# Fitting a nanobody to an acidic face of an Imm51 immunity protein

How do you hold a surface that is both charged and greasy? This site on an Imm51 family immunity protein from Actinomycetes sets acidic side chains beside hydrophobic and aromatic ones. A binder strips water from both kinds, and only the hydrophobic groups give it up willingly.

Here is the target: MVDQNALAPFVLIEQETAPGTFELVLYDGDMEEVEDTFHALNAEGHGHGWEGLAQSVVKAQMPEISNHLHFTSEAGTFVVTSNALSALQRLATVLHAAFHRRTLLHELIRNADPDLLPR

And here is the starting nanobody: QVQLQESGGGLVQAGGSLRLSCAVSGSISRIHAMDWYRQAPGKQRELVASLNSRGRTYYADSVKGRFTITRDNAKNTVYLQMNSLKPEDTAVYYCHAIVQLPGSTLGARRYWGQGTQVTVSS

Folding the sequences together gives this model.
């Protein structure tokens, strides 16, 4: 079903109190590995920065899922919640690829909506 | 059943120190992260410190340099060493963990401790 290793370092969470509601989380300690790519483009590379990037990806590539996503990130964590697992998995696929491929991450940050990801 | 048990809270004068502990018990496959949150009266709960399974840490700016999160892997216990405490640190401190249960094909689960009160008097 869900392979946590295929999403690493992102973690998929199912809410205990609301079955069928899921969260995708990335912690600041992992964001630090790729922070330099954000910094090179004068962008924040922590929880709010990843949120702005994720929102830009949704707007540009999969706008039809936007209404299913709720972002509650802090500086220390990127967090997005959805009751549509497939929507969350589509976003996770892109963000996971960006985390592991510096050239893709660089391109996504460079093209991000400046209203969502200030630089 | 997974349970988080906090200890170490209390009353301390400004400038003092406390060490919080949180032990995870129950049947678990993996702990993805262990964190400390705090909530002061009338405020939203905030992430104070985190430690993920890769040993990476995070600290809120308001506590950086004063607080240290560590883990004893043998005991599945996380600690928060709080030094140079200020009245602004007064809050209920909650242990939080993201845990993978044995045999689950679903996502991980969030667990919270009951909270422990920290009061810093001026």
């Amino acid at each position: 079903m869900v392979d946590q290793n295929a999403l690493a370092p992102f973690v998929l969470i199912e809410q205990e109190t609301a079955p069928g509601t899921f969260e995708l989380v990335l912690y600041d300690g992992d964001m630090e590995e790729v922070e330099d790519t954000f910094h090179a483009l004068n962008a924040e590379g922590h929880g709010h920065g990843w949120e702005g990037l994720a929102q830009s990806v949704v707007k540009a590539q999969m706008p039809e899922i936007s209404n299913h996503l709720h972002f509650t990130s802090e500086a220390g964590t990127f967090v997005v919640t959805s009751n549509a697992l497939s929507a969350l998995q589509r976003l996770a696929t892109v963000l996971h690829a960006a985390f592991h491929r510096r050239t893709l991450l660089h391109e996504l940050i460079r093209n991000a909506d400046p209203d969502l990801l200030p630089r | 059943q997974v349970q988080l048990q906090e200890s170490g809270g209390g009353l301390v004068q400004a400038g003092g120190s406390l060490r919080l502990s949180c032990a995870v018990s129950g049947s678990i496959s993996r702990i993805h992260a262990m964190d400390w949150y705090r909530q002061a009266p009338g405020k939203q709960r905030e992430l104070v410190a985190s430690l993920n399974s890769r040993g990476r840490t995070y600290y809120a700016d308001s506590v950086k340099g004063r607080f240290t999160i560590t883990r004893d892997n043998a005991k599945n216990t996380v600690y928060l060493q709080m030094n140079s405490l200020k009245p602004e640190d007064t809050a209920v401190y909650y242990c939080h963990a993201i845990v993978q249960l044995p045999g689950s094909t679903l996502g991980a689960r969030r667990y919270w401790g009951q909270g422990t009160q920290v009061t810093v008097s001026s």

Residues are numbered sequentially along each chain, not by an antibody scheme. Nothing here has been made or assayed, so every structure and binding effect is a prediction.

At the outset, the binder's CDR1 and CDR2 gather around target Tyr27, with CDR2 also reaching Asp30 and Glu33. CDR3 lies along the target strand from Val11 to Glu14. We compare each variant with the current lead, the best design up to that point.

## CDR3 and the target strand

We begin with Y111K, and the modelled interaction gets stronger. Binder Tyr111 only grazes target Glu16, whereas lysine forms a salt bridge with it, and binder Arg109 also settles against Glu16. A flexible positive side chain seems to suit this acidic loop. The variant becomes the current lead.

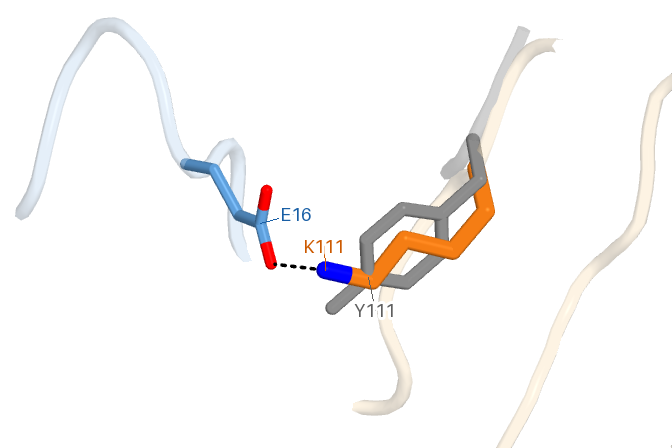
Y111K beside target Glu16, with the old side chain in gray, the new one in orange and target residues in blue. Here and below, any dashes link polar atoms that lie close in one sampled model; a bond that most other predictions lack is treated as absent in the text.

Next come I31F and G107S together, leaving the modelled interaction about the same. Binder position 31 makes no lasting contact as either residue. Ser107 rests against target Leu12, which glycine only brushes, but that brings no evident benefit. Neither substitution is kept.

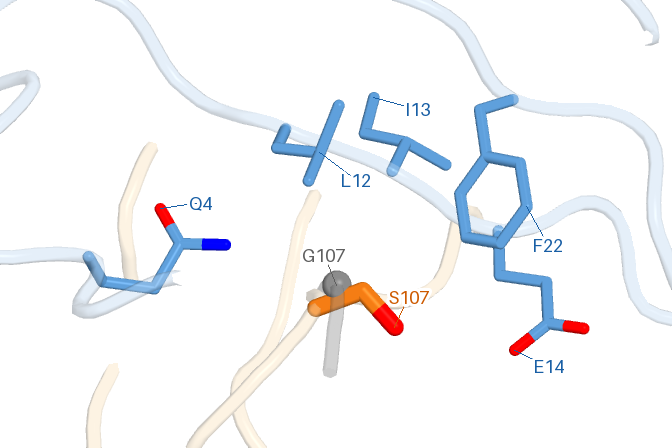
G107S with target Gln4, Leu12, Ile13, Glu14 and Phe22.

## Around target Tyr27

With D35A and Y58F, the modelled interaction gets much weaker. Binder Asp35 hydrogen-bonds to target Tyr27; alanine loses touch with it, and so does binder Ser50. Phe58 keeps target Asp28 and Gly76 but lets go of Ala75. The lost hydrogen bond is a plausible cause, though the pair cannot be separated, and both are dropped.

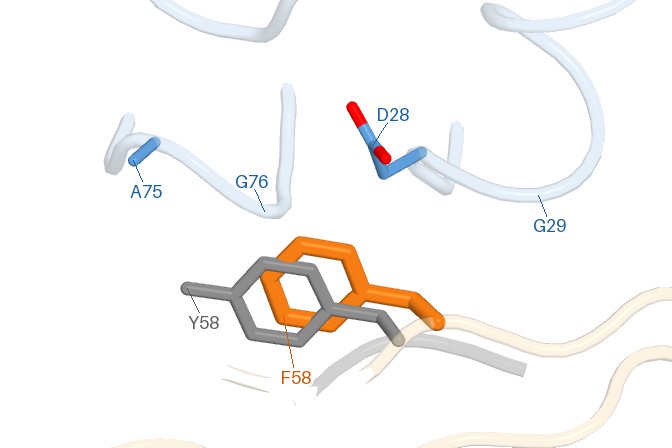
Y58F with target Asp28, Gly29, Ala75 and Gly76.

I98D, on its own, makes the modelled interaction far weaker. Binder Ile98 lies against target Ile13 and Tyr27. Aspartate keeps both neighbors and even hydrogen-bonds to Tyr27, but binder Asp35 and Ser50 lose their hold on that tyrosine. Burying a charge in a hydrophobic spot probably costs more than the new bond repays, so isoleucine stays.

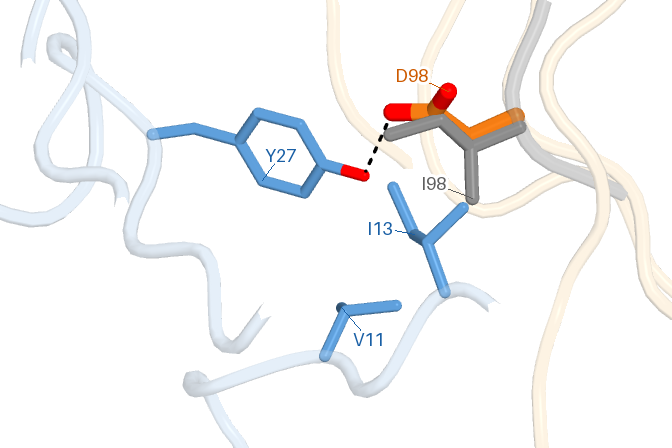
I98D with target Val11, Ile13 and Tyr27.

## The CDR3 loop and the charged contacts

Now take L106I with R109Y: the modelled interaction strengthens. Binder Leu106 hardly reaches target Glu14, while isoleucine nestles against Phe22 and Leu85. Tyr109 gives up arginine's salt bridge to target Glu14 and lies against both Glu14 and Glu16. Closer packing may explain the gain, and both substitutions enter the current lead.

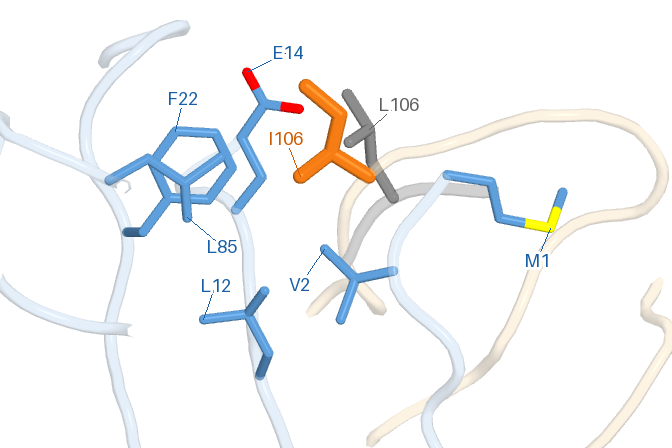
L106I among target Leu12, Glu14, Phe22 and Leu85.

Combining D35N and R110I weakens the modelled interaction sharply. The binder can no longer be placed reliably, so we have no new contacts to read. In the current lead, Asp35 bonds to target Tyr27, and Arg110 lies along target Ile13 and pairs with Glu23. Removing either charge could be responsible, and we keep both original residues.

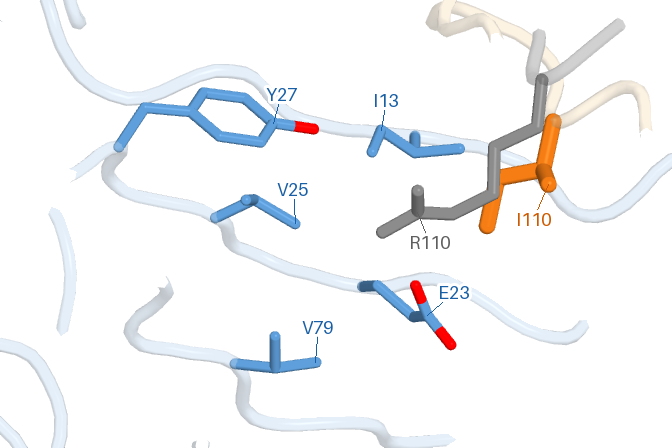
R110I with target Ile13, Glu23, Val25, Tyr27 and Val79.

Under R56V, the modelled interaction gets weaker. Valine preserves binder Arg56's contact with target Gly29 but cannot replace its salt bridge to Glu33. This acidic stretch seems to reward a long positive side chain, and arginine remains.

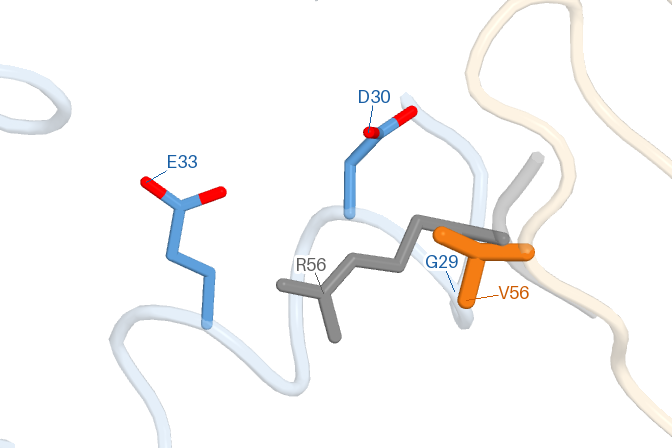
R56V near target Gly29, Asp30 and Glu33.

G107N makes no appreciable difference to the modelled interaction. The binder's new asparagine meets target Val11 and hydrogen-bonds to the Leu12 backbone. Meanwhile, binder Gln100 loses its bond to target Gln4, and Ile98 shifts from target Ile13 to Val11. Gains and losses may cancel, and Gly107 stays.

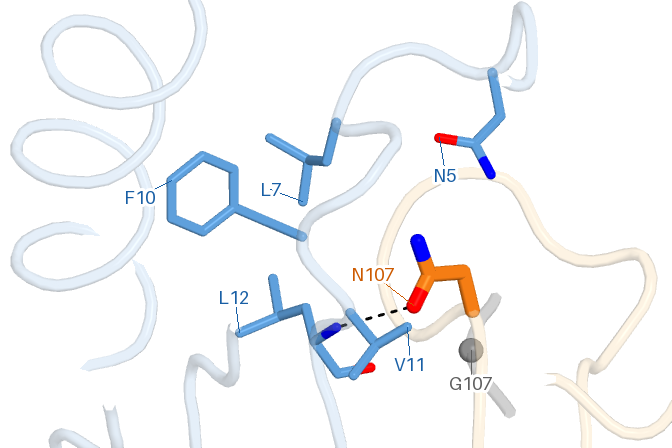
G107N with target Asn5, Phe10, Val11 and Leu12, the old binder overlaid on the new pose.

Y109W leaves the modelled interaction much weaker. Tryptophan touches target Glu14 and Glu16 just as binder Tyr109 does, so the contacts do not explain the drop. The larger ring may fit awkwardly there, but that is conjecture. We retain tyrosine.

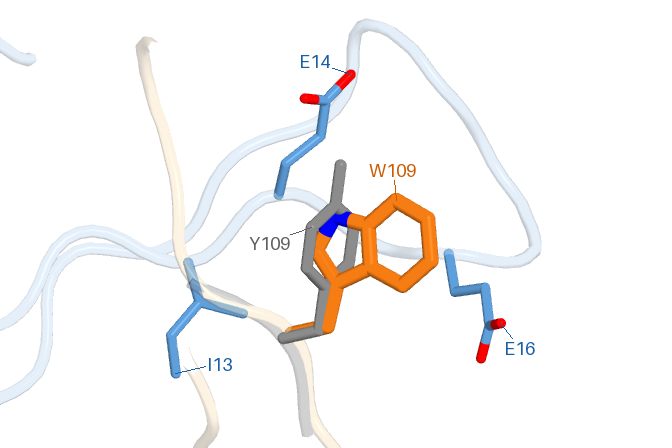
Y109W with target Ile13, Glu14 and Glu16.

## CDR1, CDR2 and the edges of the site

With A33G, the modelled interaction gets stronger. Binder Ala33 presses on target Tyr27, which glycine only skims. Binder Asn52 now meets that ring, Tyr58 reaches target Ala75, and Leu47 makes a backbone hydrogen bond with target Glu74, although contacts to target Gln4 are lost. Removing a methyl group may let the surrounding surface seat better. Gly33 joins the current lead.

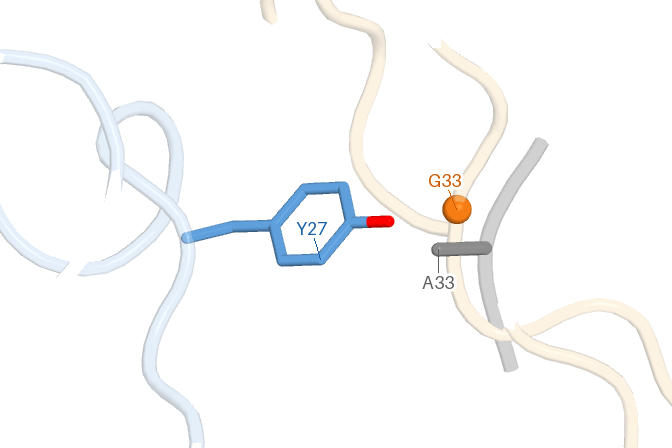
A33G beside target Tyr27.

Pair N52L with I106M, and the modelled interaction becomes far weaker. Leucine keeps binder Asn52's neighbors but cannot make its hydrogen bond to target Asp30, and binder Asp35 and Ser50 no longer lie against Tyr27. Met106 touches target Phe22 as isoleucine does. The contacts point toward position 52 without isolating it, and neither substitution is kept.

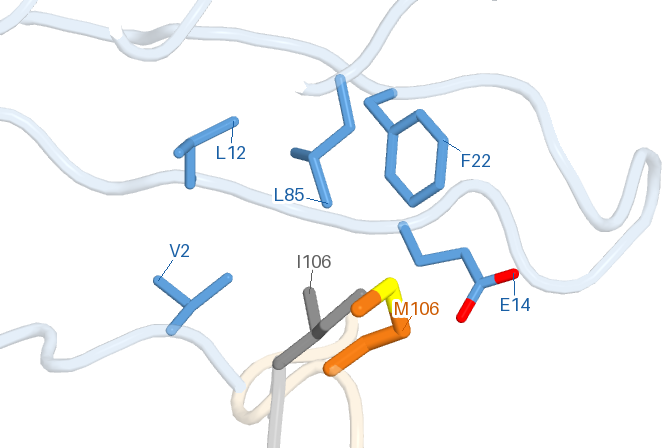
I106M among target Leu12, Glu14, Phe22 and Leu85.

I106L restores the starting residue, and the modelled interaction holds steady. Leucine keeps isoleucine's contact with target Phe22 and adds Leu12. Either shape appears to serve, which hints that Tyr109 drove the earlier paired gain, although the background has since changed. The current lead keeps Ile106.

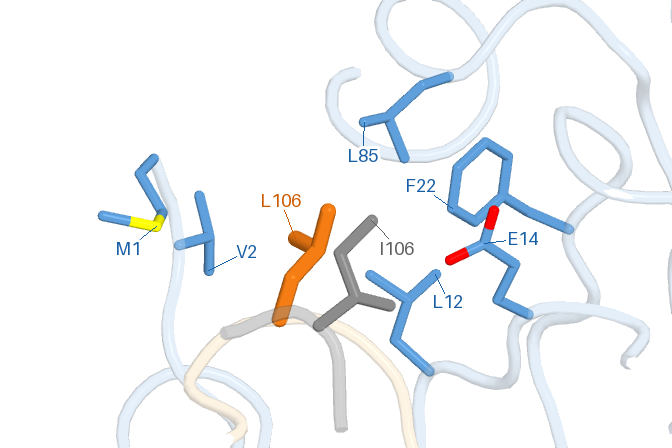
I106L with target Leu12, Glu14, Phe22 and Leu85.

After R30L, the modelled interaction is essentially unchanged. Binder Arg30 only brushes target Asn5, and leucine finds no regular partner. This position seems too peripheral to matter much, and we leave it as arginine.

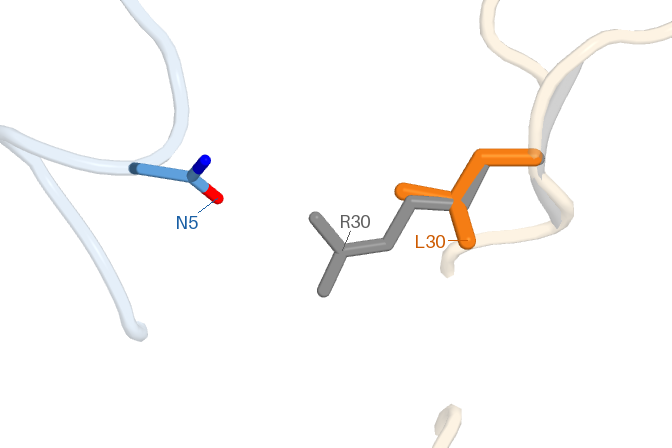
R30L near target Asn5.

G33K together with A108Y makes the modelled interaction much weaker. Lysine pushes against target Tyr27 where glycine leaves room, and binder Asp35 loses its hydrogen bond to that residue. Tyr108 keeps alanine's backbone bond to target Glu14, adds backbone bonding to Leu12, and contacts Gln4 and Val11. Crowding at either position could outweigh those additions, and both substitutions are set aside.

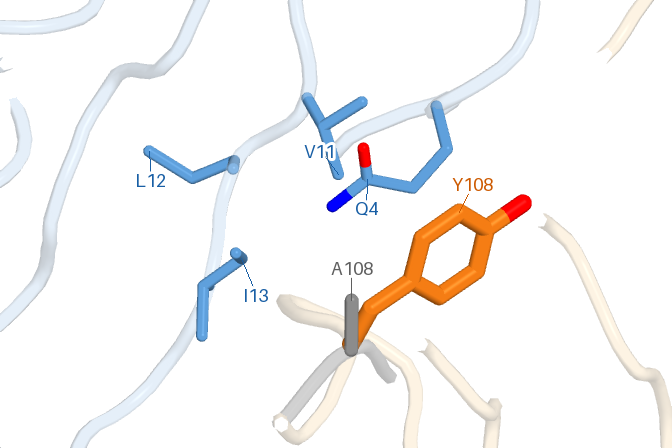
A108Y with target Gln4, Val11, Leu12 and Ile13.

For Y58H, the modelled interaction gets weaker. Binder Tyr58 spans target Asp28, Ala75 and Gly76. Histidine hydrogen-bonds to Asp28 but loses the other two, while binder Leu47 comes away from target Glu74 and Gly76. Covering this loop appears to matter more than the added bond, so tyrosine stays.

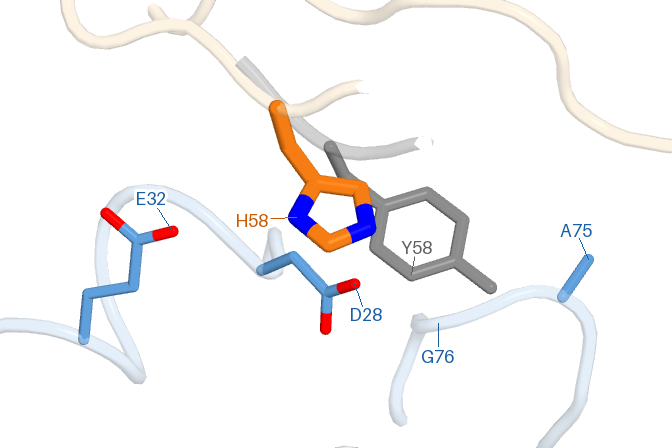
Y58H with target Asp28, Glu32, Ala75 and Gly76.

## CDR3 beside target Glu14

When A108F is combined with Y109I, the modelled interaction weakens. Phe108 retains alanine's backbone bond to target Glu14 and adds contacts with Gln4 and Val11. Ile109, however, only grazes the glutamates that tyrosine lies against. Either substitution may contribute, and neither goes forward.

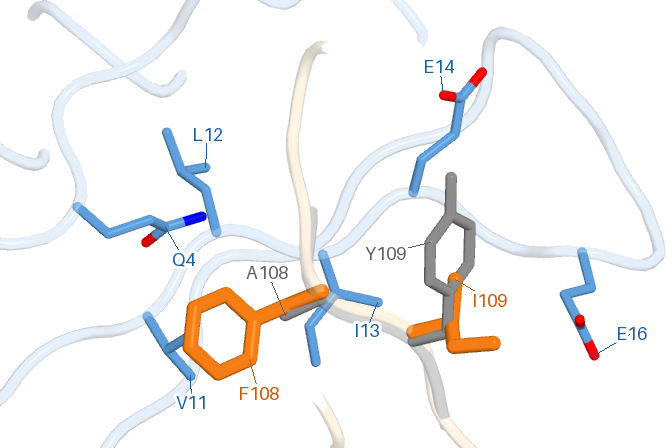
A108F and Y109I with target Gln4, Val11, Ile13, Glu14 and Glu16.

Y109K leaves the modelled interaction about where it is. Lysine keeps binder Tyr109's contact with target Glu16 and forms a salt bridge with Glu14. Ion pairing apparently can stand in for the ring, though arginine makes the same bridge and is absent from the current lead. Tyr109 is retained.

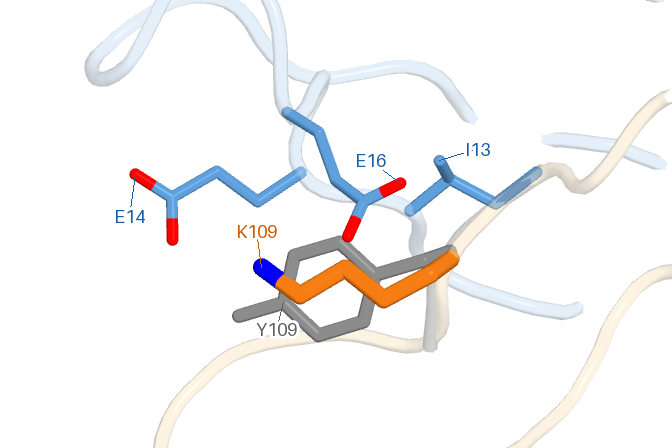
Y109K with target Ile13, Glu14 and Glu16.

With A108I alone, the modelled interaction gets weaker. Isoleucine preserves the backbone bond to target Glu14 and reaches Gln4, Val11 and Ile13, but binder Ile98 loses its own contact with Ile13. Bulk here may displace useful packing, a reading consistent with the tyrosine and phenylalanine variants. Alanine stays.

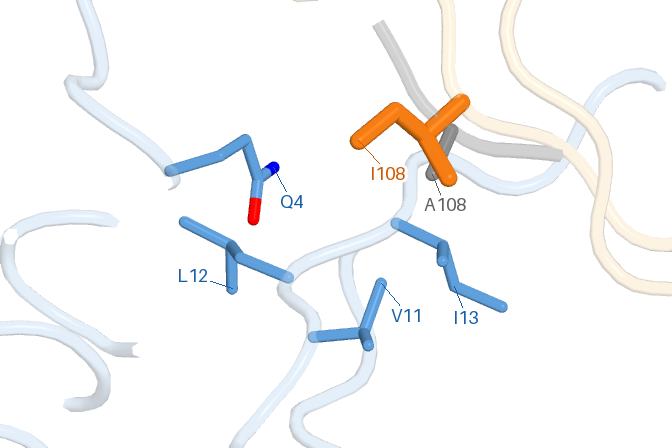
A108I with target Gln4, Val11, Leu12 and Ile13.

## What the target asks of a binder

The best design carries A33G, L106I, R109Y and Y111K. Its modelled interaction is much stronger than that of the starting nanobody, and its interface is predicted with confidence.

Here is its sequence: QVQLQESGGGLVQAGGSLRLSCAVSGSISRIHGMDWYRQAPGKQRELVASLNSRGRTYYADSVKGRFTITRDNAKNTVYLQMNSLKPEDTAVYYCHAIVQLPGSTIGAYRKWGQGTQVTVSS

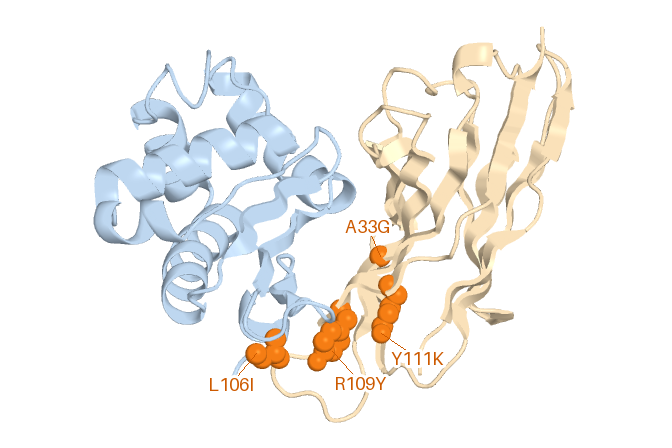
The final complex, with the target in pale blue, the binder in pale orange and side chains that differ from the start as orange spheres.

Around target Tyr27, the predictions favor glycine at binder position 33 and hydrophobic Ile98, which also covers Ile13. They support keeping the binder's hydrogen-bonding Asp35 and Asn52, although neither is changed alone. Binder Tyr58 and Leu47 cover the target loop around Gly76.

Toward the acidic residues, the predictions favor long positive side chains: binder Lys111 for Glu16, and Arg56 for Glu32 or Glu33. Binder Arg54 pairs with Asp30 and Glu33, and Arg110 with Glu23, but their individual worth is untested. Along CDR3, the preference is for isoleucine or leucine at 106 against target Phe22, a small residue at 108 whose backbone bonds to Glu14, and tyrosine or lysine at 109.

What the predictions argue against is an acid at binder position 98, bulk at 108, tryptophan at 109, histidine at 58, and extra contacts that come at the expense of the grip on target Tyr27.